Student: The target is methylated-DNA--protein-cysteine methyltransferase from Betaproteobacteria: MTLPLLSQTLATPIGDLCALFSPKGLCLLEFADQANLAKMQAAIVKQYGKHIAPAPQNHAVYAQLRDELRDYFASSLHTFNVPLDPIGTAFEQQVWQALLQIPYGSTISYAEQARRIGKPTAVRAVAAANGRNRISIVIPCHRVIGSNGRLTGYAGGVERKQFLLQLENNAGCLL

The starting design is a 70-residue minibinder: MTIKEYIDIVNEEQYEDFQEELVIFWAPMGDMDDPEEVEKLYEDSKKLSKEDFLKVFYKKFPELENKDWV

Where do they meet?

Tutor: The binder's second and third helices lie against a helical patch of the target that includes Phe91, Arg124, Ala125, Ala127, Ala128, Gly131 and Arg132. Binder Ile24, Pro28 and Val38 cover the small residues there, while Glu20 and Glu39 form salt bridges with target Arg124. Along a neighboring target loop, binder Glu21 meets Arg150 and Phe25 meets Tyr154. These structures, like every gain, loss or tie we discuss, are computed estimates rather than measurements.

Student: Is binding preserved, improved or reduced following the binder mutation W69N?

Tutor: Preserved, by prediction. Trp69, in the binder's terminal loop, rests against target Gly153, whereas Asn69 hydrogen-bonds through its backbone to target Thr152. One interaction may compensate for the other. Trp69 stays.

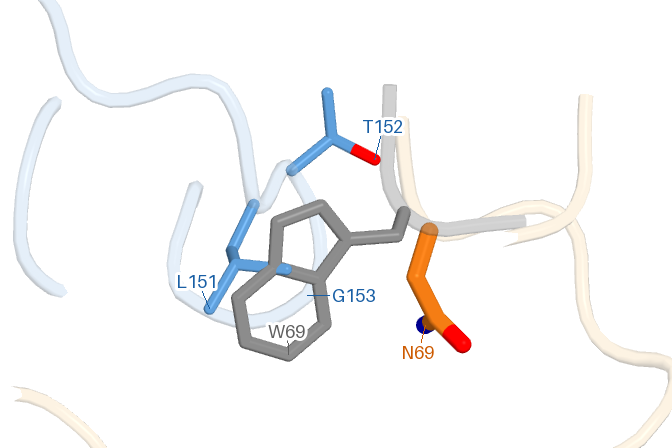
W69N near target Leu151, Thr152 and Gly153, with the old binder overlaid on the new pose, the old side chain gray, the new one orange and target residues blue. Throughout, dashed lines are the polar contacts of just the one model drawn; a bond that most other predictions lack is treated as absent in the text.

Student: Does D34V compromise binding relative to the starting design?

Tutor: Yes, it is predicted to. Binder Asp34 sits in a loop without a lasting target contact, yet the valine variant cannot be placed reliably. Aspartate often caps the start of a helix, so it may support the third helix in a way valine cannot.

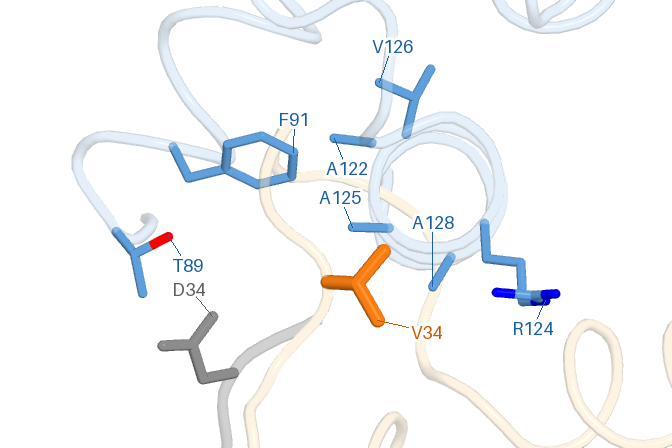
D34V overlaid on the earlier pose, with target residues including Phe91, Arg124 and Ala125.

Student: What happens to binding if we go with V38Y?

Tutor: Predicted binding gets weaker. Val38, on the binder's third helix, fits against target Arg124, Ala125 and Ala128. With tyrosine the binder's placement becomes uncertain, suggesting too little room for an aromatic ring.

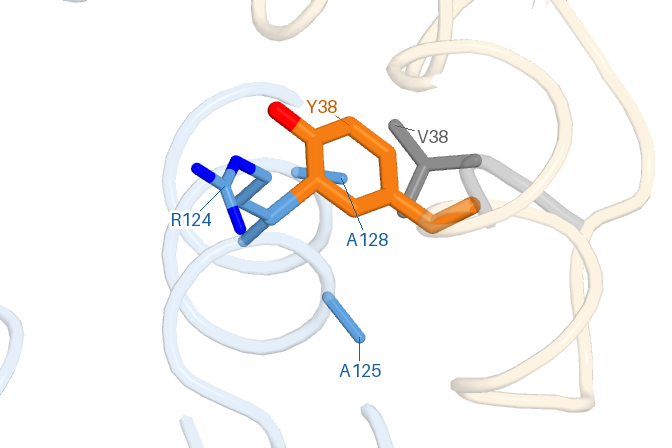
V38Y beside target Arg124, Ala125 and Ala128.

Student: Does E36R preserve, improve or reduce binding?

Tutor: It improves predicted binding. Glu36, also on the binder's third helix, has no consistent partner, but Arg36 lies against target Phe91 and Ala125. Arginine's long hydrocarbon stem may supply packing that glutamate cannot. This variant becomes the best design so far.

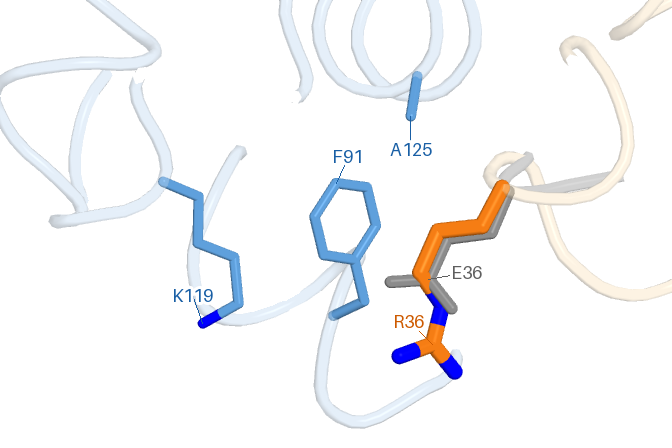
E36R with target Phe91, Lys119 and Ala125.

Student: Does adding E21K compromise binding?

Tutor: Yes, the predicted loss is large. In the best design so far, Glu21 on the second helix forms a salt bridge with target Arg150 and both touches and hydrogen-bonds to target Thr152. Lysine leaves no dependable arrangement, plausibly because a positive charge now faces another.

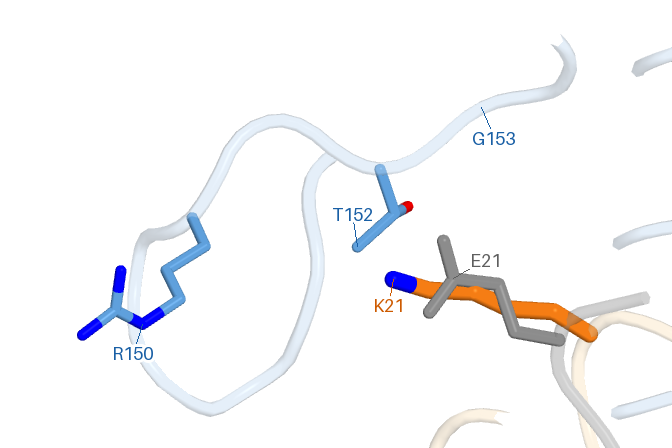
E21K near target Arg150, Thr152 and Gly153.

Student: And what happens with E21R?

Tutor: Modelled binding again gets much weaker. The binder gives up the same glutamate, and the complex is again uncertain. Arginine offers more hydrogen-bonding groups than lysine, but these apparently cannot replace a negative charge beside target Arg150. Glu21 stays.

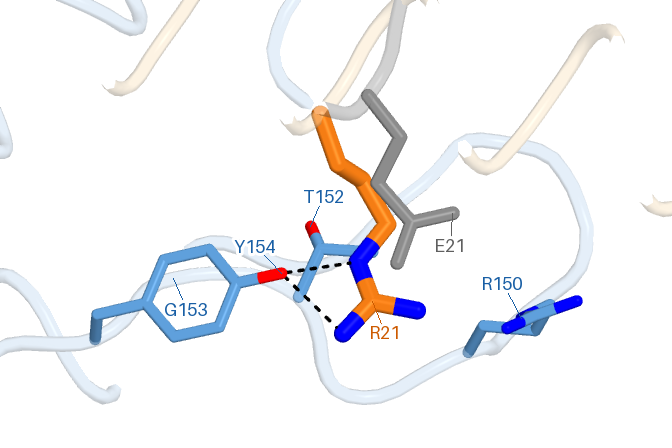
E21R near target Arg150, Thr152, Gly153 and Tyr154.

Student: Is binding preserved, improved or reduced following W69F?

Tutor: Preserved, in the prediction. The binder's loop trades tryptophan's contact with target Gly153 for phenylalanine's with target Leu151. That looks like an even exchange of nonpolar packing, and the mutation is not kept.

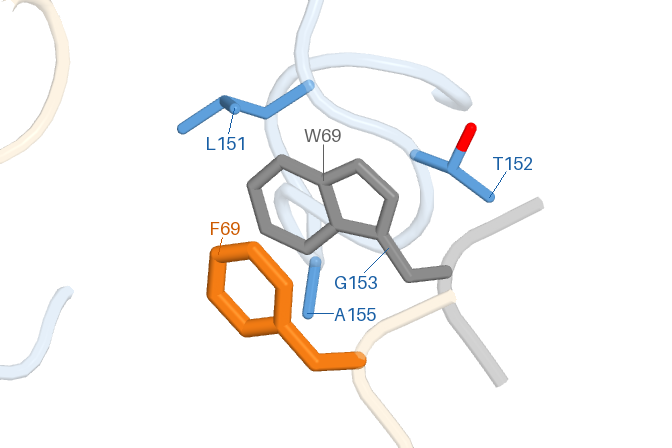
W69F with target Leu151, Thr152, Gly153 and Ala155.

Student: Does P28M compromise binding relative to the best design so far?

Tutor: No, it's a large predicted improvement. Pro28, on the binder's second helix, touches target Ala128, Gly131 and Arg132. Met28 instead reaches target Tyr110, Ala127 and Gly153, and the binder shifts. A flexible, nonpolar side chain probably fills space that proline cannot reach, and removing proline may also relax the helix.

Elsewhere, binder Asp31 gains a salt bridge with target Arg132, binder Pro35 exchanges target Glu92 and Ala128 for Ala125, and binder Glu21 loses its hydrogen bond to target Thr152. The benefit may therefore involve the whole rearrangement. P28M is carried forward alongside E36R.

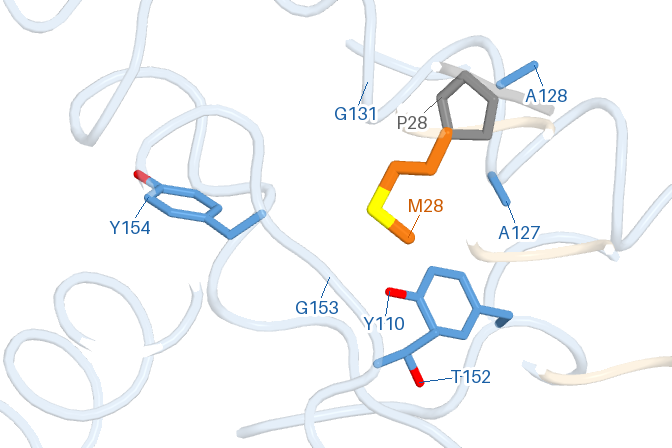
P28M with the old binder overlaid on the new pose, among target residues including Tyr110, Ala127 and Gly153.

Student: What happens if we go with W69F in this new setting?

Tutor: Very little; predicted binding is roughly unchanged. Binder Trp69 now only grazes target Arg150 and Thr152, while Phe69 lies against target Leu151 and Tyr154. Binder Tyr6, Glu21 and Met29 also gain contacts with target Arg150, Leu151 and Lys39, respectively. Extra contacts need not make a better design, and Trp69 remains.

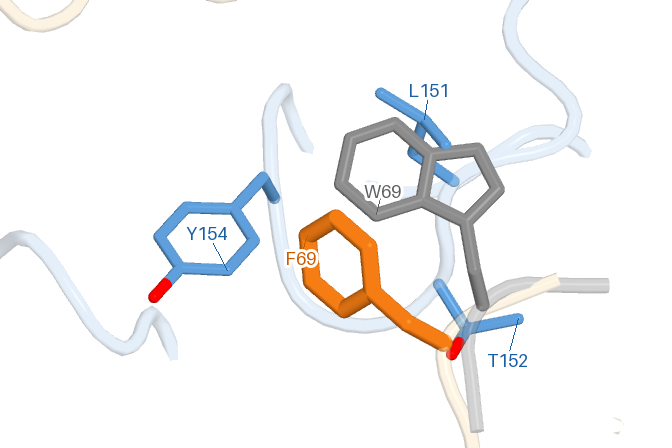
W69F near target Leu151, Thr152 and Tyr154, with the old binder overlaid on the new pose.

Student: Does K67Q leave binding preserved, improved or reduced?

Tutor: Reduced, by prediction. Neither lysine nor glutamine at this binder loop position keeps contact with the target, so the interface does not explain the loss.

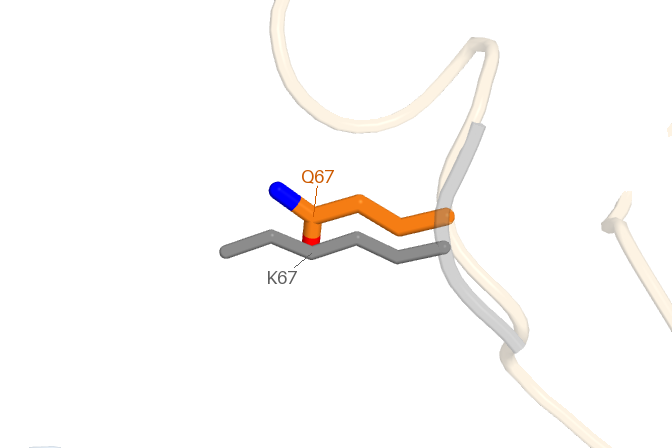
K67Q, with no target residue near enough to draw.

Student: Does Q19M compromise binding?

Tutor: Yes, the computed drop is large. Neither Gln19 nor Met19, on the binder's second helix, steadily engages the target. However, binder Asp31 loses its salt bridge with target Arg132 and touches target Lys39, while binder Pro35 picks up target Ala128 and Ala129. The lost bridge may contribute, though the link is indirect.

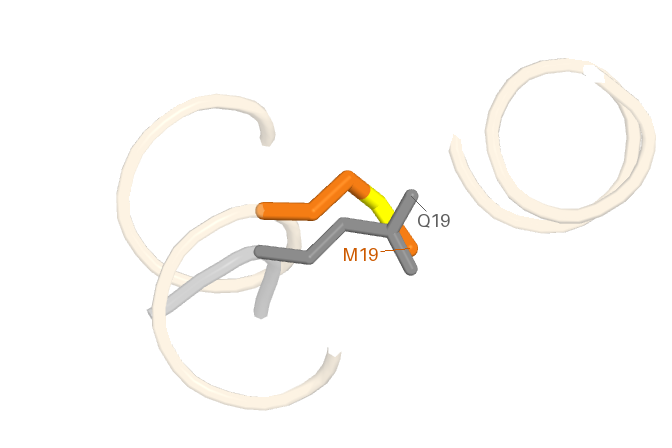
Q19M, with no target residue within drawing distance.

Student: What happens to binding with F18M?

Tutor: It is predicted to get much weaker. Binder Phe18 only brushes target Arg150, as does methionine, so the contacts offer no explanation. The ring might help support the binder's own fold.

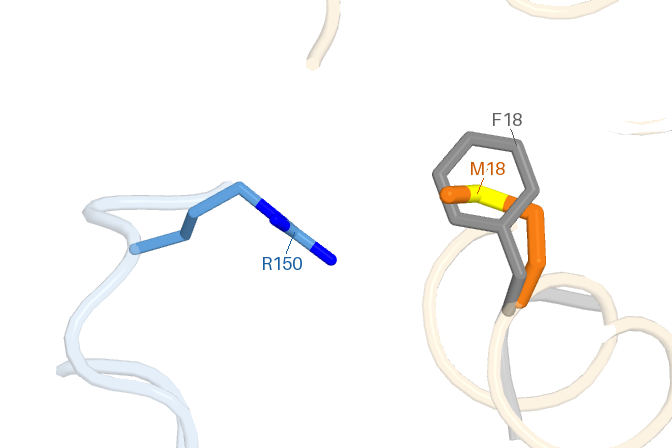
F18M beside target Arg150.

Student: Is binding preserved, improved or reduced following E21D?

Tutor: Greatly reduced, in the prediction. Binder Glu21 now has a hydrogen bond to target Asn148 as well as its salt bridge with Arg150. Aspartate keeps the bridge but loses the hydrogen bond, and a new contact between binder Ile24 and target Thr152 does not compensate. Together with the lysine and arginine variants, this suggests that both charge and reach matter.

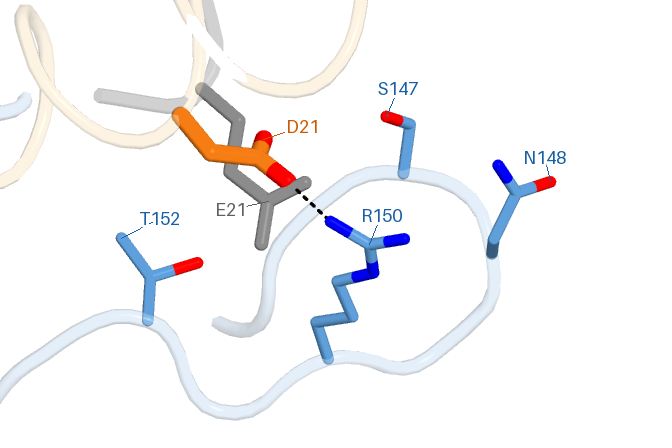
E21D with target Ser147, Asn148, Arg150 and Thr152.

Student: Does E39D compromise binding?

Tutor: Yes, predicted binding falls sharply. On the binder's third helix, Asp39 retains glutamate's salt bridge with target Arg124, but the binder moves. Its Asp31 loses the bridge to target Arg132, its Pro35 leaves target Ala125 for Glu92 and Ala128, and its Met29 meets target Asn36. Holding the arginine with a shorter side chain may pull the rest of the interface out of position.

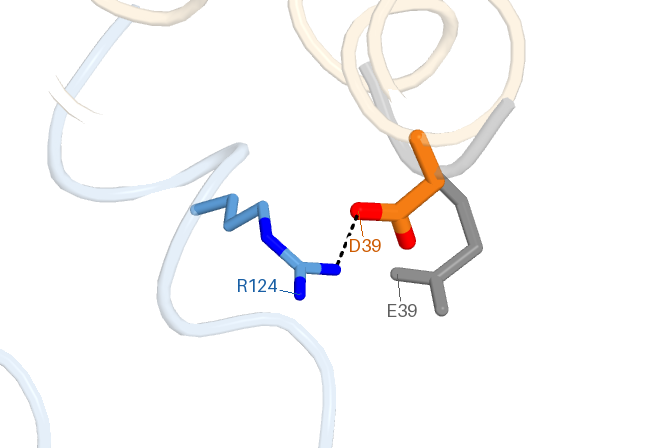
E39D beside target Arg124.

Student: What happens if we go with M32E?

Tutor: Predicted binding gets weaker. Met32, in the binder loop between the interface helices, lightly touches target Ala128 and Arg132. Glu32 makes a backbone hydrogen bond to that arginine but no salt bridge, so its charge may bring little in return for losing methionine.

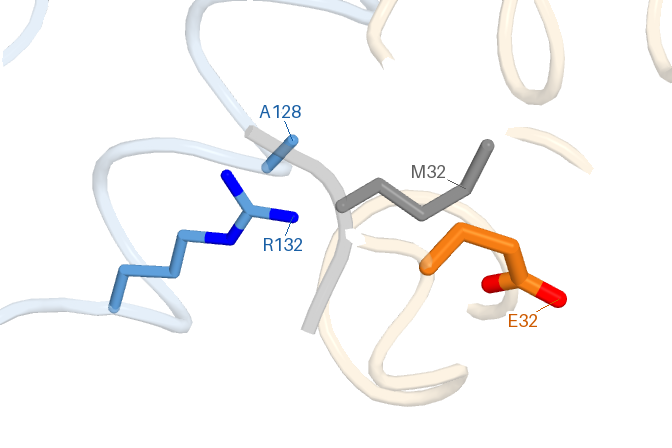
M32E near target Ala128 and Arg132.

Student: And is binding preserved, improved or reduced with M32L?

Tutor: The prediction is a large reduction. Leu32 skims only target Arg132. Binder Pro35 loses its packing against target Phe91 and Ala125, although binder Met28 gains target Thr152 and binder Asp31 touches target Lys39. Being nonpolar seems insufficient here: the loop may need methionine's unbranched shape as well as its neutrality.

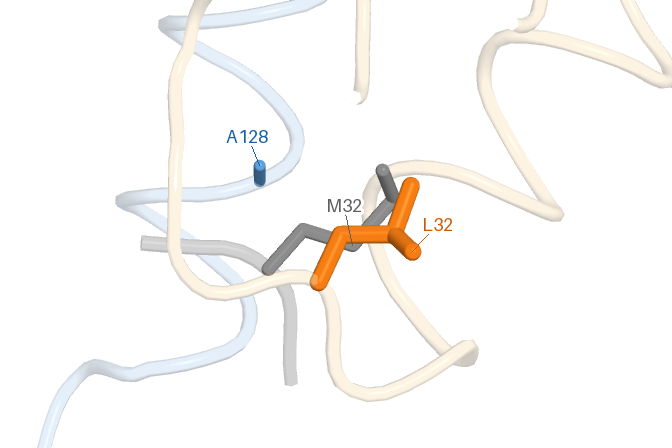
M32L beside target Ala128.

Student: Does E39W compromise binding relative to the best design so far?

Tutor: Yes, severely, by prediction. Tryptophan cannot reproduce binder Glu39's salt bridge with target Arg124, and no trustworthy placement emerges. Lost charge and added bulk could both contribute.

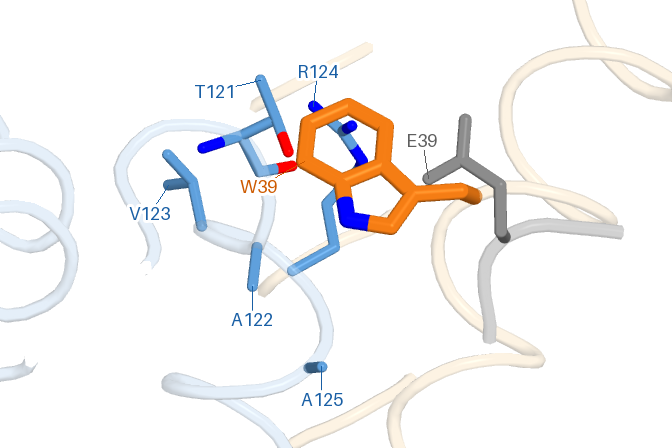
E39W overlaid on the earlier pose, with target residues including Val123, Arg124 and Ala125.

Student: Which design comes out best overall?

Tutor: The one carrying E36R and P28M, which has a confidently modelled interface and is predicted to bind far better than the start: MTIKEYIDIVNEEQYEDFQEELVIFWAMMGDMDDPREVEKLYEDSKKLSKEDFLKVFYKKFPELENKDWV

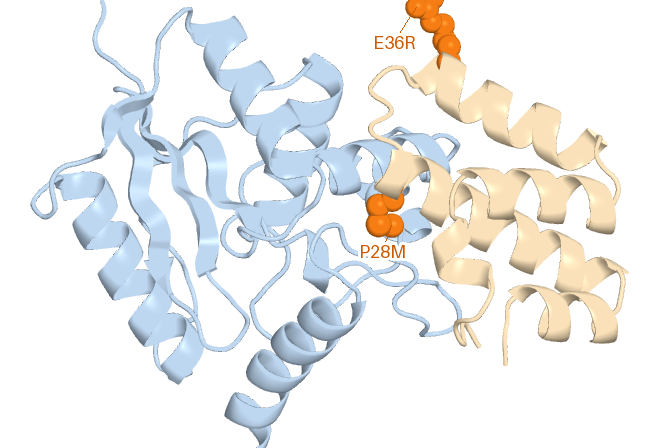
The final complex, with the target pale blue, the binder pale orange and the E36R and P28M side chains as orange spheres.

Student: So what does this target want from a binder?

Tutor: The predictions favor a nonpolar center bordered by acidic side chains. At the center, binder Met28 reaches target Tyr110, Ala127 and Gly153, with binder Ile24, Phe25, Ala27 and Met29 packing alongside. Compact binder Pro35 and Val38 cover the area around target Ala125, and binder Tyr42 rests against target Arg124. Arginine is favored at binder position 36 when introduced, though it is not among the final interface's steady contacts.

Around the edge, binder Glu20 and Glu39 pair with target Arg124, and binder Glu21 with target Arg150 and Asn148. Binder Asp31 and Asp33 engage target Arg132, with Asp31 also bridging to target Lys39.

The predictions favor keeping glutamate's full length at binder positions 21 and 39, and avoiding positive charge at 21 or large rings at 38 and 39. They also favor retaining binder Phe18, Gln19, Met32, Asp34 and Lys67, where the substitutions tried are costly despite little direct contact. Position 69 accepts asparagine or phenylalanine with little predicted change.